# Editing a nanobody against a Saezia sanguinis type VI secretion protein

The target is a type VI secretion protein from Saezia sanguinis.

Target sequence: MINTRLIPIALACLFASHAFADDHAIMQRGYSPAESFRNFTLSQCVANGFQQHADIQKDAQIAAGGYLEIGHYPIEAYEEAVTLSKQFLAREYRTMAGQSLTLMKCIDLYHSDELTALVEKYEYALAHPDQEHGSN

Starting nanobody, numbered sequentially along the chain: QVQLQESGGGLVQAGGSLRLSCAASGSTFTILAAGWYRQAPGKEREFVAAIKGSSRTRYADSVKGRFTISRDNAKNTVYLQMNSLKPEDTAVYYCAVFSTGDGFELYWGQGTQVTVSS

In silico complex, binder last:
């Protein structure tokens, strides 16, 4: 009989290389629909705001992708979140010239009334699925 | 930048079937979610179907049980299998893809006409 330990090890290496970041860390956190949507919004804000920093951008993209994958809101919710984050990233903050304060803008977005309004809109849509005409 | 090309639309009699395809191309990207939307003349664009990740699907009530969304990650292609077509399904069908492309963006195809005759 051929050594069966070699076959399992090879398969595990292949699966680990393809799935190690997005299957276990995100899926096991138990976030509500609203929490995963806020986490997506924060993560993609960081990814979009730090595009000149490839390591940060990539890490944030992977996180945002994971939160979207476990999320419950329709695709249009995530589009609205990205649009809102672009608006926050475009804001001028009061601090010294030349400072972007990108992270602070994303944290302010996370706690914003605007994001809460999106959450409330799509929580309503989730509870009333036969009114999909109102969710674009 | 991601570019989308829909195909598979056309004229079909009521009760018939069509399969729409949406092929995504461009530089390096990952499709996070995809969907199909439709717009009949004089009406707002409406949701038809969506898929998140590999298999988490959602359907408008008007198409549930008749339409099936799927994806093939190797081909970067999203499909809509439309069975038991009705004249009410007549519309331009748009593919939408949410992707990491050059940042997080929702990309839209140009649309493909589906016409269901009675």
């Amino acid at each position: 009989m051929i050594n069966t330990r070699l076959i399992p090890i090879a398969l595990a290496c292949l699966f680990a290389s393809h799935a190690f970041a997005d299957d276990h860390a995100i899926m096991q956190r138990g976030y509500s629909p609203a929490e995963s949507f806020r986490n997506f919004t924060l993560s993609q804000c960081v990814a979009n705001g730090f595009q000149q920093h490839a390591d940060i951008q990539k890490d944030a993209q992977i996180a945002a992708g994971g939160y979207l994958e476990i999320g419950h809101y329709p695709i249009e919710a995530y589009e609205e979140a990205v649009t809102l984050s672009k608006q926050f990233l475009a804001r001028e903050y009061r601090t010294m010239a030349g400072q972007s304060l990108t992270l602070m803008k994303c944290i302010d977005l996370y706690h914003s009334d605007e994001l809460t309004a999106l959450v409330e809109k799509y929580e309503y849509a989730l509870a009333h699925p036969d009114q999909e005409h109102g969710s674009n | 930048q991601v570019q989308l090309q829909e195909s598979g639309g056309g004229l079909v009699q009521a009760g018939g079937s069509l399969r729409l395809s949406c092929a995504a191309s461009g530089s390096t990207f990952t499709i996070l979610a995809a969907g199909w939307y439709r717009q009949a003349p004089g009406k707002e664009r409406e949701f038809v179907a969506a898929i998140k990740g590999s298999s988490r699907t959602r359907y408008a009530d008007s198409v549930k049980g008749r339409f099936t969304i799927s994806r093939d990650n190797a081909k970067n292609t999203v499909y809509l299998q439309m069975n038991s077509l009705k004249p009410e399904d007549t519309a331009v069908y748009y593919c939408a893809v949410f992707s990491t492309g050059d940042g997080f963006e929702l990309y839209w195809g140009q649309g493909t006409q589906v016409t269901v005759s009675s």

All structures and binding effects here are computed predictions, not measurements.

## CDR1 and the target's I75

The first mutant is I31->L/A33->F/R58->K. Binder A33 rests on target I75, R58 grazes target P74, and I31 has no steady partner. Predicted binding is greatly improved, and this becomes the baseline. F33 keeps I75 and, like K58, reaches target N136, while L31 stays free. The ring plausibly buries more surface than alanine, though the edits share the credit.

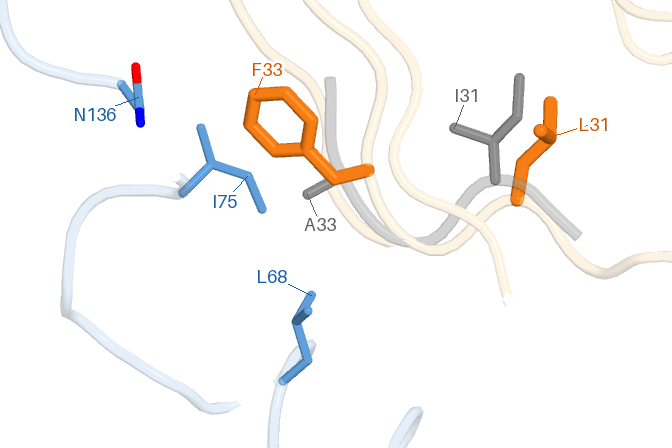
A33->F and I31->L near target L68, I75 and N136, with old side chains gray, new ones orange and target residues blue. Throughout, dashed lines are the polar contacts of just the one model drawn; a bond that most other predictions lack is treated as absent in the text.

## The CDR3 aromatics and neighboring loops

Next comes G53->I/F104->Y. Binder G53 brushes target E69, and F104 lies against target F40, Q44, A47, Q61, A64 and V82. The mutant scores far below the baseline. I53 gains a backbone hydrogen bond to E69 and Y104 bonds to Q61's backbone, but the ring leaves F40 and A47. Those bonds may not repay the lost packing.

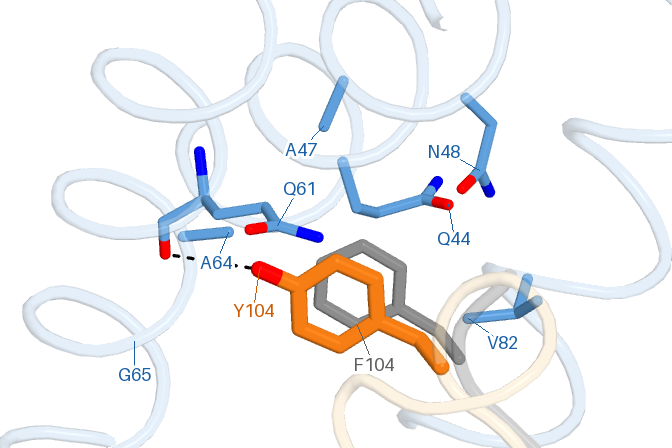
F104->Y beside target Q44, A47, Q61 and A64.

F33->H/F98->K replaces the binder ring on target I75 and N136 and the one on target F40, L68, I75 and Y78. Predicted binding is sharply reduced. No reliable pose emerges, but burying lysine's charge among such hydrophobic residues would likely be costly.

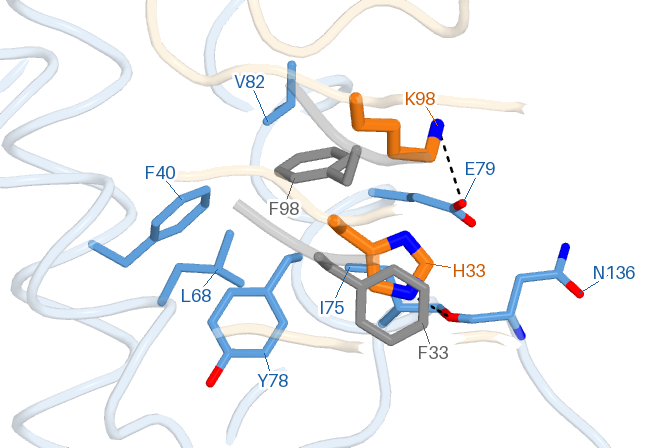
F98->K and F33->H with target F40, L68, I75 and Y78.

In L32->G/T100->K/L106->M, the original residues touch target G65 and L68, Q61, and E79, respectively. This scores far below the baseline, with no dependable placement of the binder. Removing L32's hydrophobic side chain is one plausible cause.

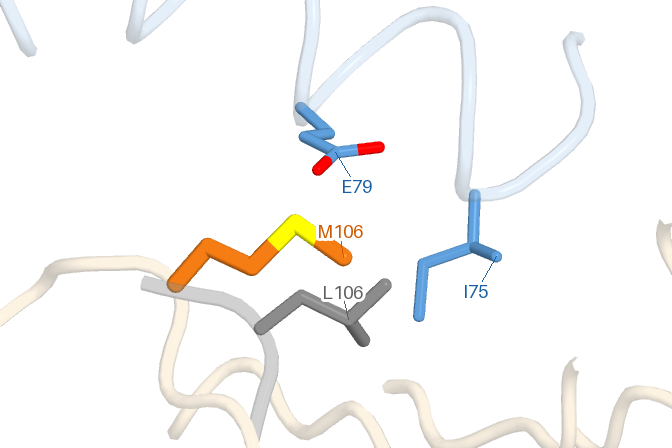
L106->M near target I75 and E79.

F33->L/F104->Y changes the rings on target I75 and on the patch around F40. Predicted binding is reduced. In a shifted pose, L33 touches I75 and Y78 but not N136. Y104 again bonds to Q61's backbone and leaves F40, suggesting that its hydroxyl repositions the ring.

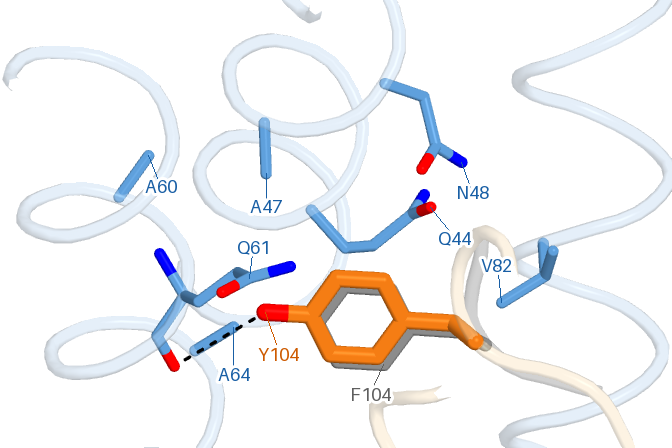
F104->Y among target Q44, Q61, A64 and V82.

F33->L/G53->A/F104->L alters the same rings plus the glycine beside target E69. It scores below the baseline. The binder shifts, with L33 on target L68 and I75, and A53 making a backbone bond to E69. L104 keeps Q44 and Q61 and gains a backbone bond to N48, but loses F40, A47, A64 and V82. Leucine seems too small for this patch.

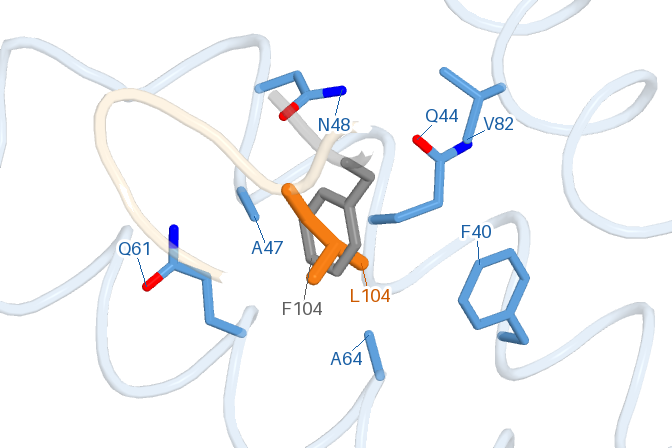
F104->L with target F40, Q44, N48 and Q61.

## The loop edges near E69 and Q61

G53->R/S99->V changes the glycine grazing target E69 and a serine with no stable contact. Predicted binding is improved, and both edits join the baseline. The pose moves, and R53 forms a salt bridge with target D23 and a backbone bond to E69. Binder F33 adds target L68, P74 and Y78, while V99 has no partner. I53 and A53 also made the backbone bond, so the charge pairing is the likelier benefit, though V99 may contribute.

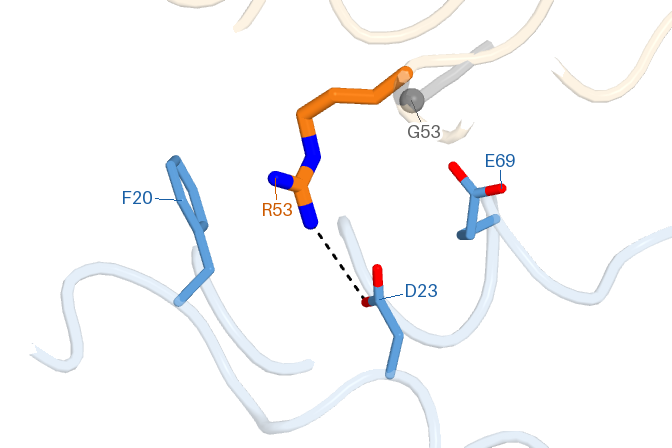
G53->R near target F20, D23 and E69.

Before R56->Y/D102->E, binder R56 bonds to target E69's backbone, and D102 has a backbone bond to target Q57. Predicted binding is essentially unchanged, so the baseline stays. In a shifted pose, Y56 only skims E69, while E102 adds a backbone bond to target Q51. Neither original side chain appears essential.

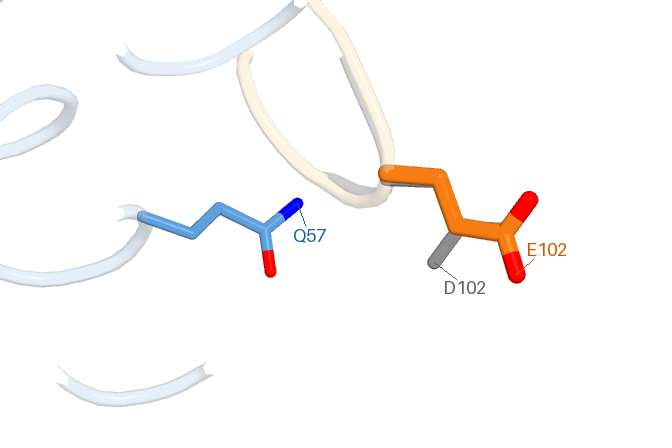
D102->E beside target Q57.

T30->D/G103->F replaces a threonine without a steady partner and a glycine just reaching target Q61. It scores level with the baseline and is not kept. D30 stays free and F103 merely brushes target N48 and Q51, so the added ring probably buries little.

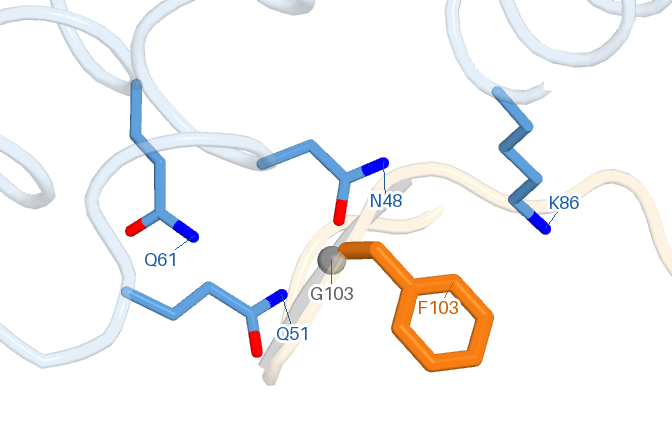
G103->F near target N48, Q51 and Q61.

In S54->A/A96->L, the serine bonds to target E69 through both side chain and backbone, and the alanine lightly touches target I75. Predicted binding is reduced. A54 keeps only the backbone bond and packs against E69, while L96 gains no real hold on I75. Either the lost hydroxyl or the added bulk could be responsible.

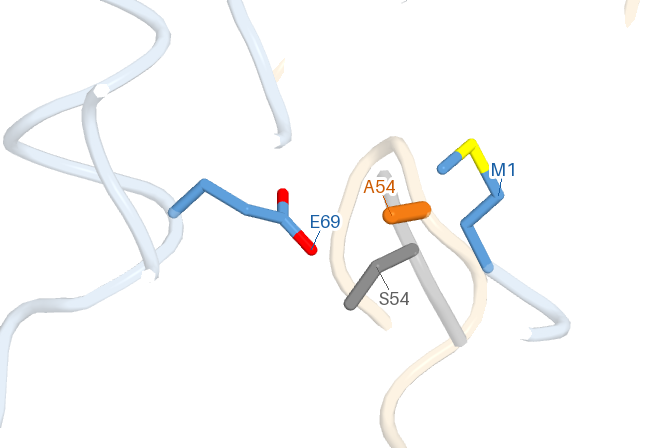
S54->A with target M1 and E69.

D102->I/F104->Y changes the residue with a backbone bond to target Q57 and the ring on target F40, Q44, Q61 and A64. The result scores below the baseline. I102's backbone bond moves to target Q51, and Y104 adds V82 and its bond to Q61. This time it keeps F40, so losing that contact cannot explain every tyrosine mutant. Burying a polar hydroxyl may itself carry a cost.

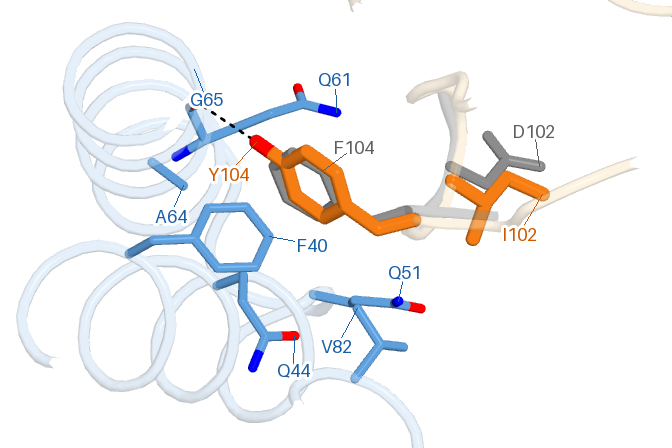
F104->Y and D102->I with target F40, Q44, Q51 and Q61.

## Around L68, I75 and Y78

G35->M/K52->N/S54->H involves a glycine grazing target I75, a lysine bonding to the backbone of target L68 and G71, and the serine on target E69. Predicted binding is greatly reduced. The binder shifts, M35 presses on I75, N52 holds only E69, and H54 loses its contact. Asparagine is probably too short to reach lysine's backbone partners.

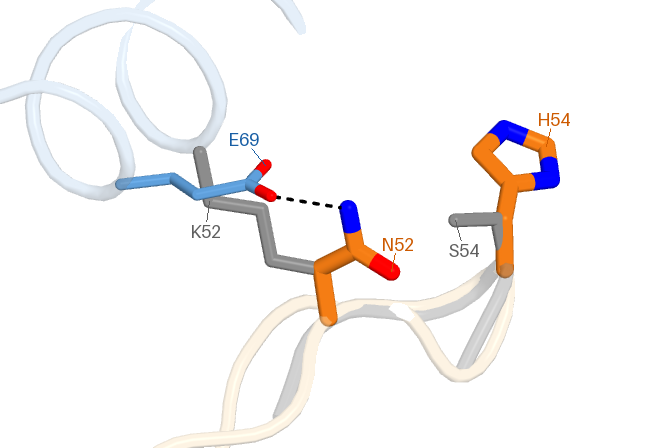
K52->N and S54->H near target E69, with the old binder laid onto the new pose.

In A96->M/F98->P/G101->V, A96 skims target I75, F98 sits among target F40, L68, I75, Y78 and V82, and G101 has a backbone bond to target Q61. The mutant scores far below the baseline. M96 meets I75 in a shifted pose, but V101 loses the bond and P98 keeps only L68. Proline likely leaves the hydrophobic site underfilled and may distort CDR3.

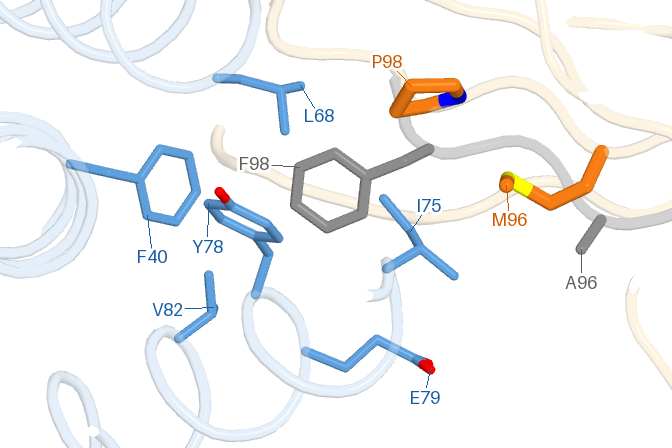
F98->P and A96->M with target F40, L68, I75 and Y78.

A34->G/F98->P pairs the same ring replacement with trimming an alanine that grazes target I75. Predicted binding is again sharply reduced, and no trustworthy pose is found. The shared loss of F98 is the leading suspect.

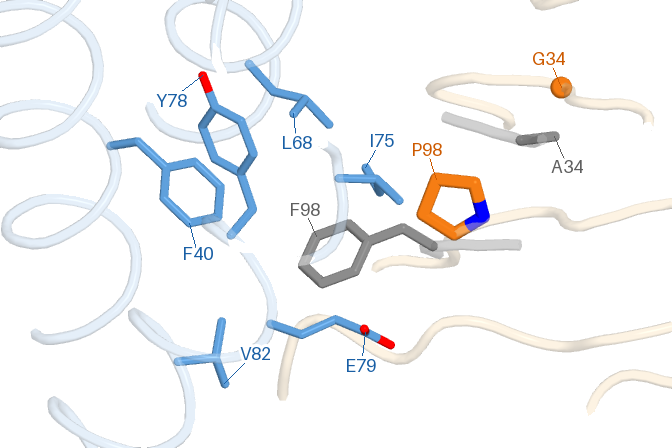
F98->P and A34->G near target F40, L68, I75 and Y78.

F33->W/S54->N/L106->Y enlarges residues touching, in turn, target L68, P74, I75 and Y78; E69; and I75 and E79. It scores below the baseline. W33 holds only I75, N54 keeps just the backbone bond while packing on E69, and Y106 retains leucine's partners. Binder L32 and K52 stop packing on L68, hinting at crowding.

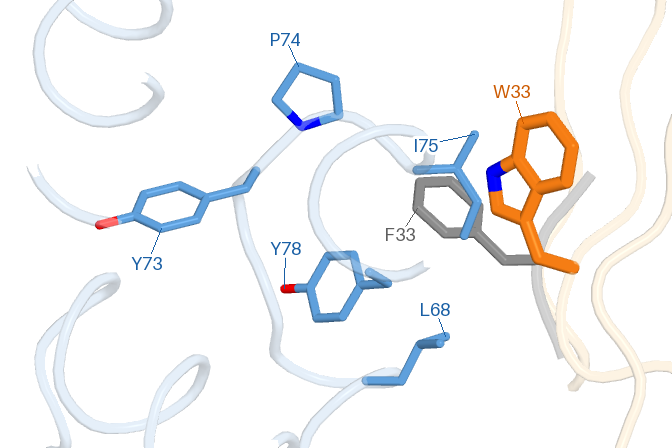
F33->W with target L68, P74, I75 and Y78.

G35->R/R53->K changes the glycine next to target I75 and the arginine paired with target D23. Predicted binding is greatly reduced. R35 packs on I75 and forms a salt bridge with target E76, but the pose shifts, K53 misses D23, and binder K52 loses its bond to L68's backbone. As with methionine, a long side chain at 35 may push the binder out of place.

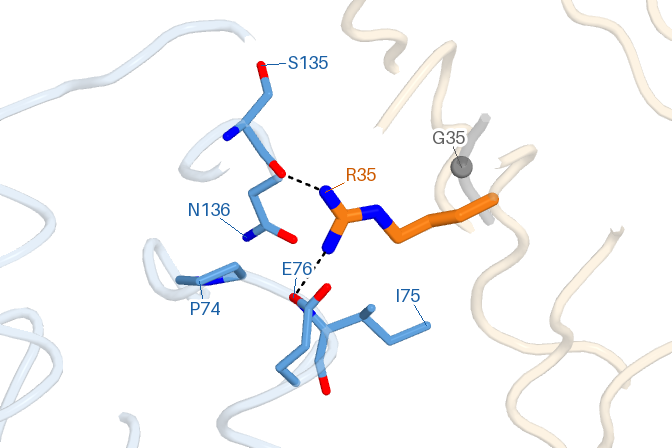
G35->R near target P74, I75 and E76.

## CDR2 and the Q61 surface

In S55->G/T100->L, the serine has no lasting contact and the threonine only brushes target Q61. This scores above the baseline and replaces it. L100 packs against Q61, plausibly covering more of its side chain, while G55 makes no contact but might ease the CDR2 turn. Binder F33 leaves target L68, P74 and Y78, so those contacts seem dispensable.

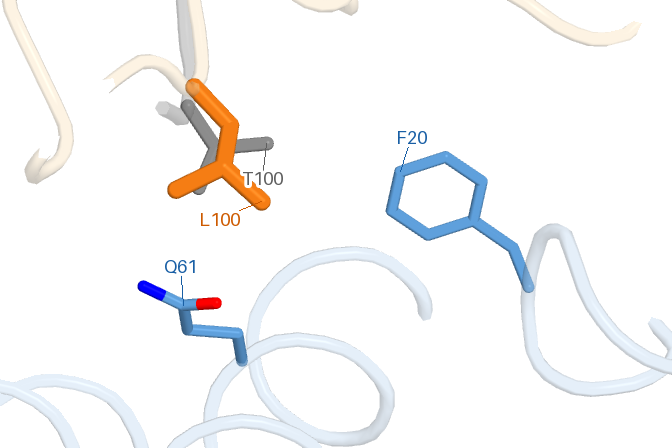
T100->L near target F20 and Q61.

S54->G/R56->K changes two residues that hydrogen-bond to target E69. Predicted binding is about the same, and the baseline stands. G54 keeps the backbone bond, while K56 has no steady partner. The serine hydroxyl thus looks optional, which suggests that added bulk better explains the earlier S54->A/A96->L result.

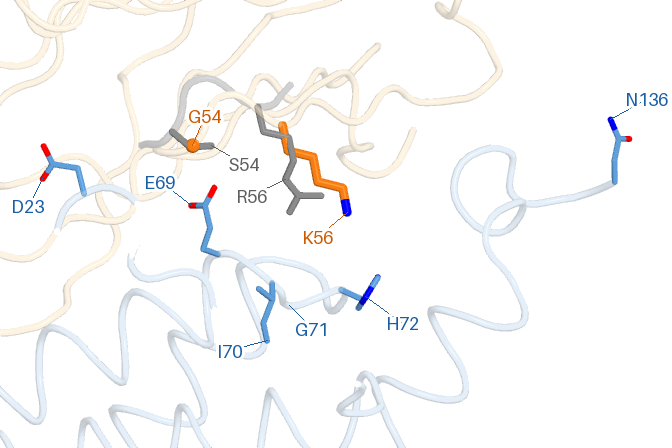
S54->G and R56->K near target E69, I70 and G71.

## What this target wants

The best design carries I31->L/A33->F/G53->R/S55->G/R58->K/S99->V/T100->L. It scores far above the start, and its interface is predicted with confidence.

Final sequence: QVQLQESGGGLVQAGGSLRLSCAASGSTFTLLFAGWYRQAPGKEREFVAAIKRSGRTKYADSVKGRFTISRDNAKNTVYLQMNSLKPEDTAVYYCAVFVLGDGFELYWGQGTQVTVSS

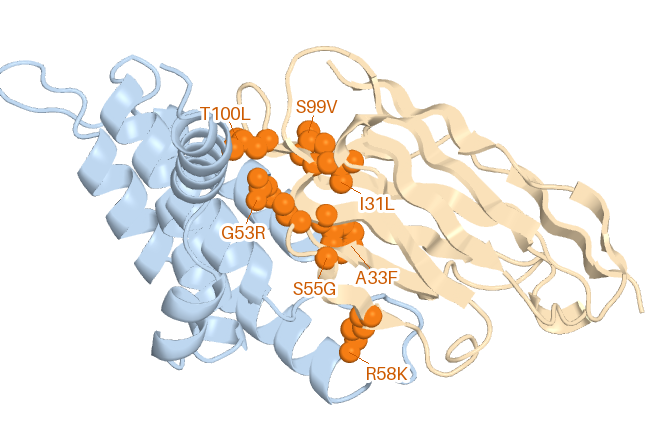
The final complex, with the target pale blue, the binder pale orange and side chains that differ from the start as orange spheres.

The predictions favor a hydrophobic center: binder F98 against target F40, L68, I75 and Y78, and F104 against F40, Q44, Q61 and A64. Around it, they favor phenylalanine at 33 on target I75, and leucines at 32, 100 and 106 on target L68, Q61 and I75/E79, respectively.

At the polar edge, they favor a long lysine at binder 52, bonding to the backbone of target L68, E69 and G71, and a small residue at 54 with a backbone bond to E69. Framework R45 pairs with target E76. Arginine is preferred at 53, although its bridge to target D23 is not among the final model's main contacts. Binder positions 30, 56 and 103 appear tolerant.

The predictions disfavor replacing F98, tyrosine or leucine at 104, and bulk at 35 or 96. Because every mutant combines edits, these preferences are inferences, strongest where the same pattern recurs.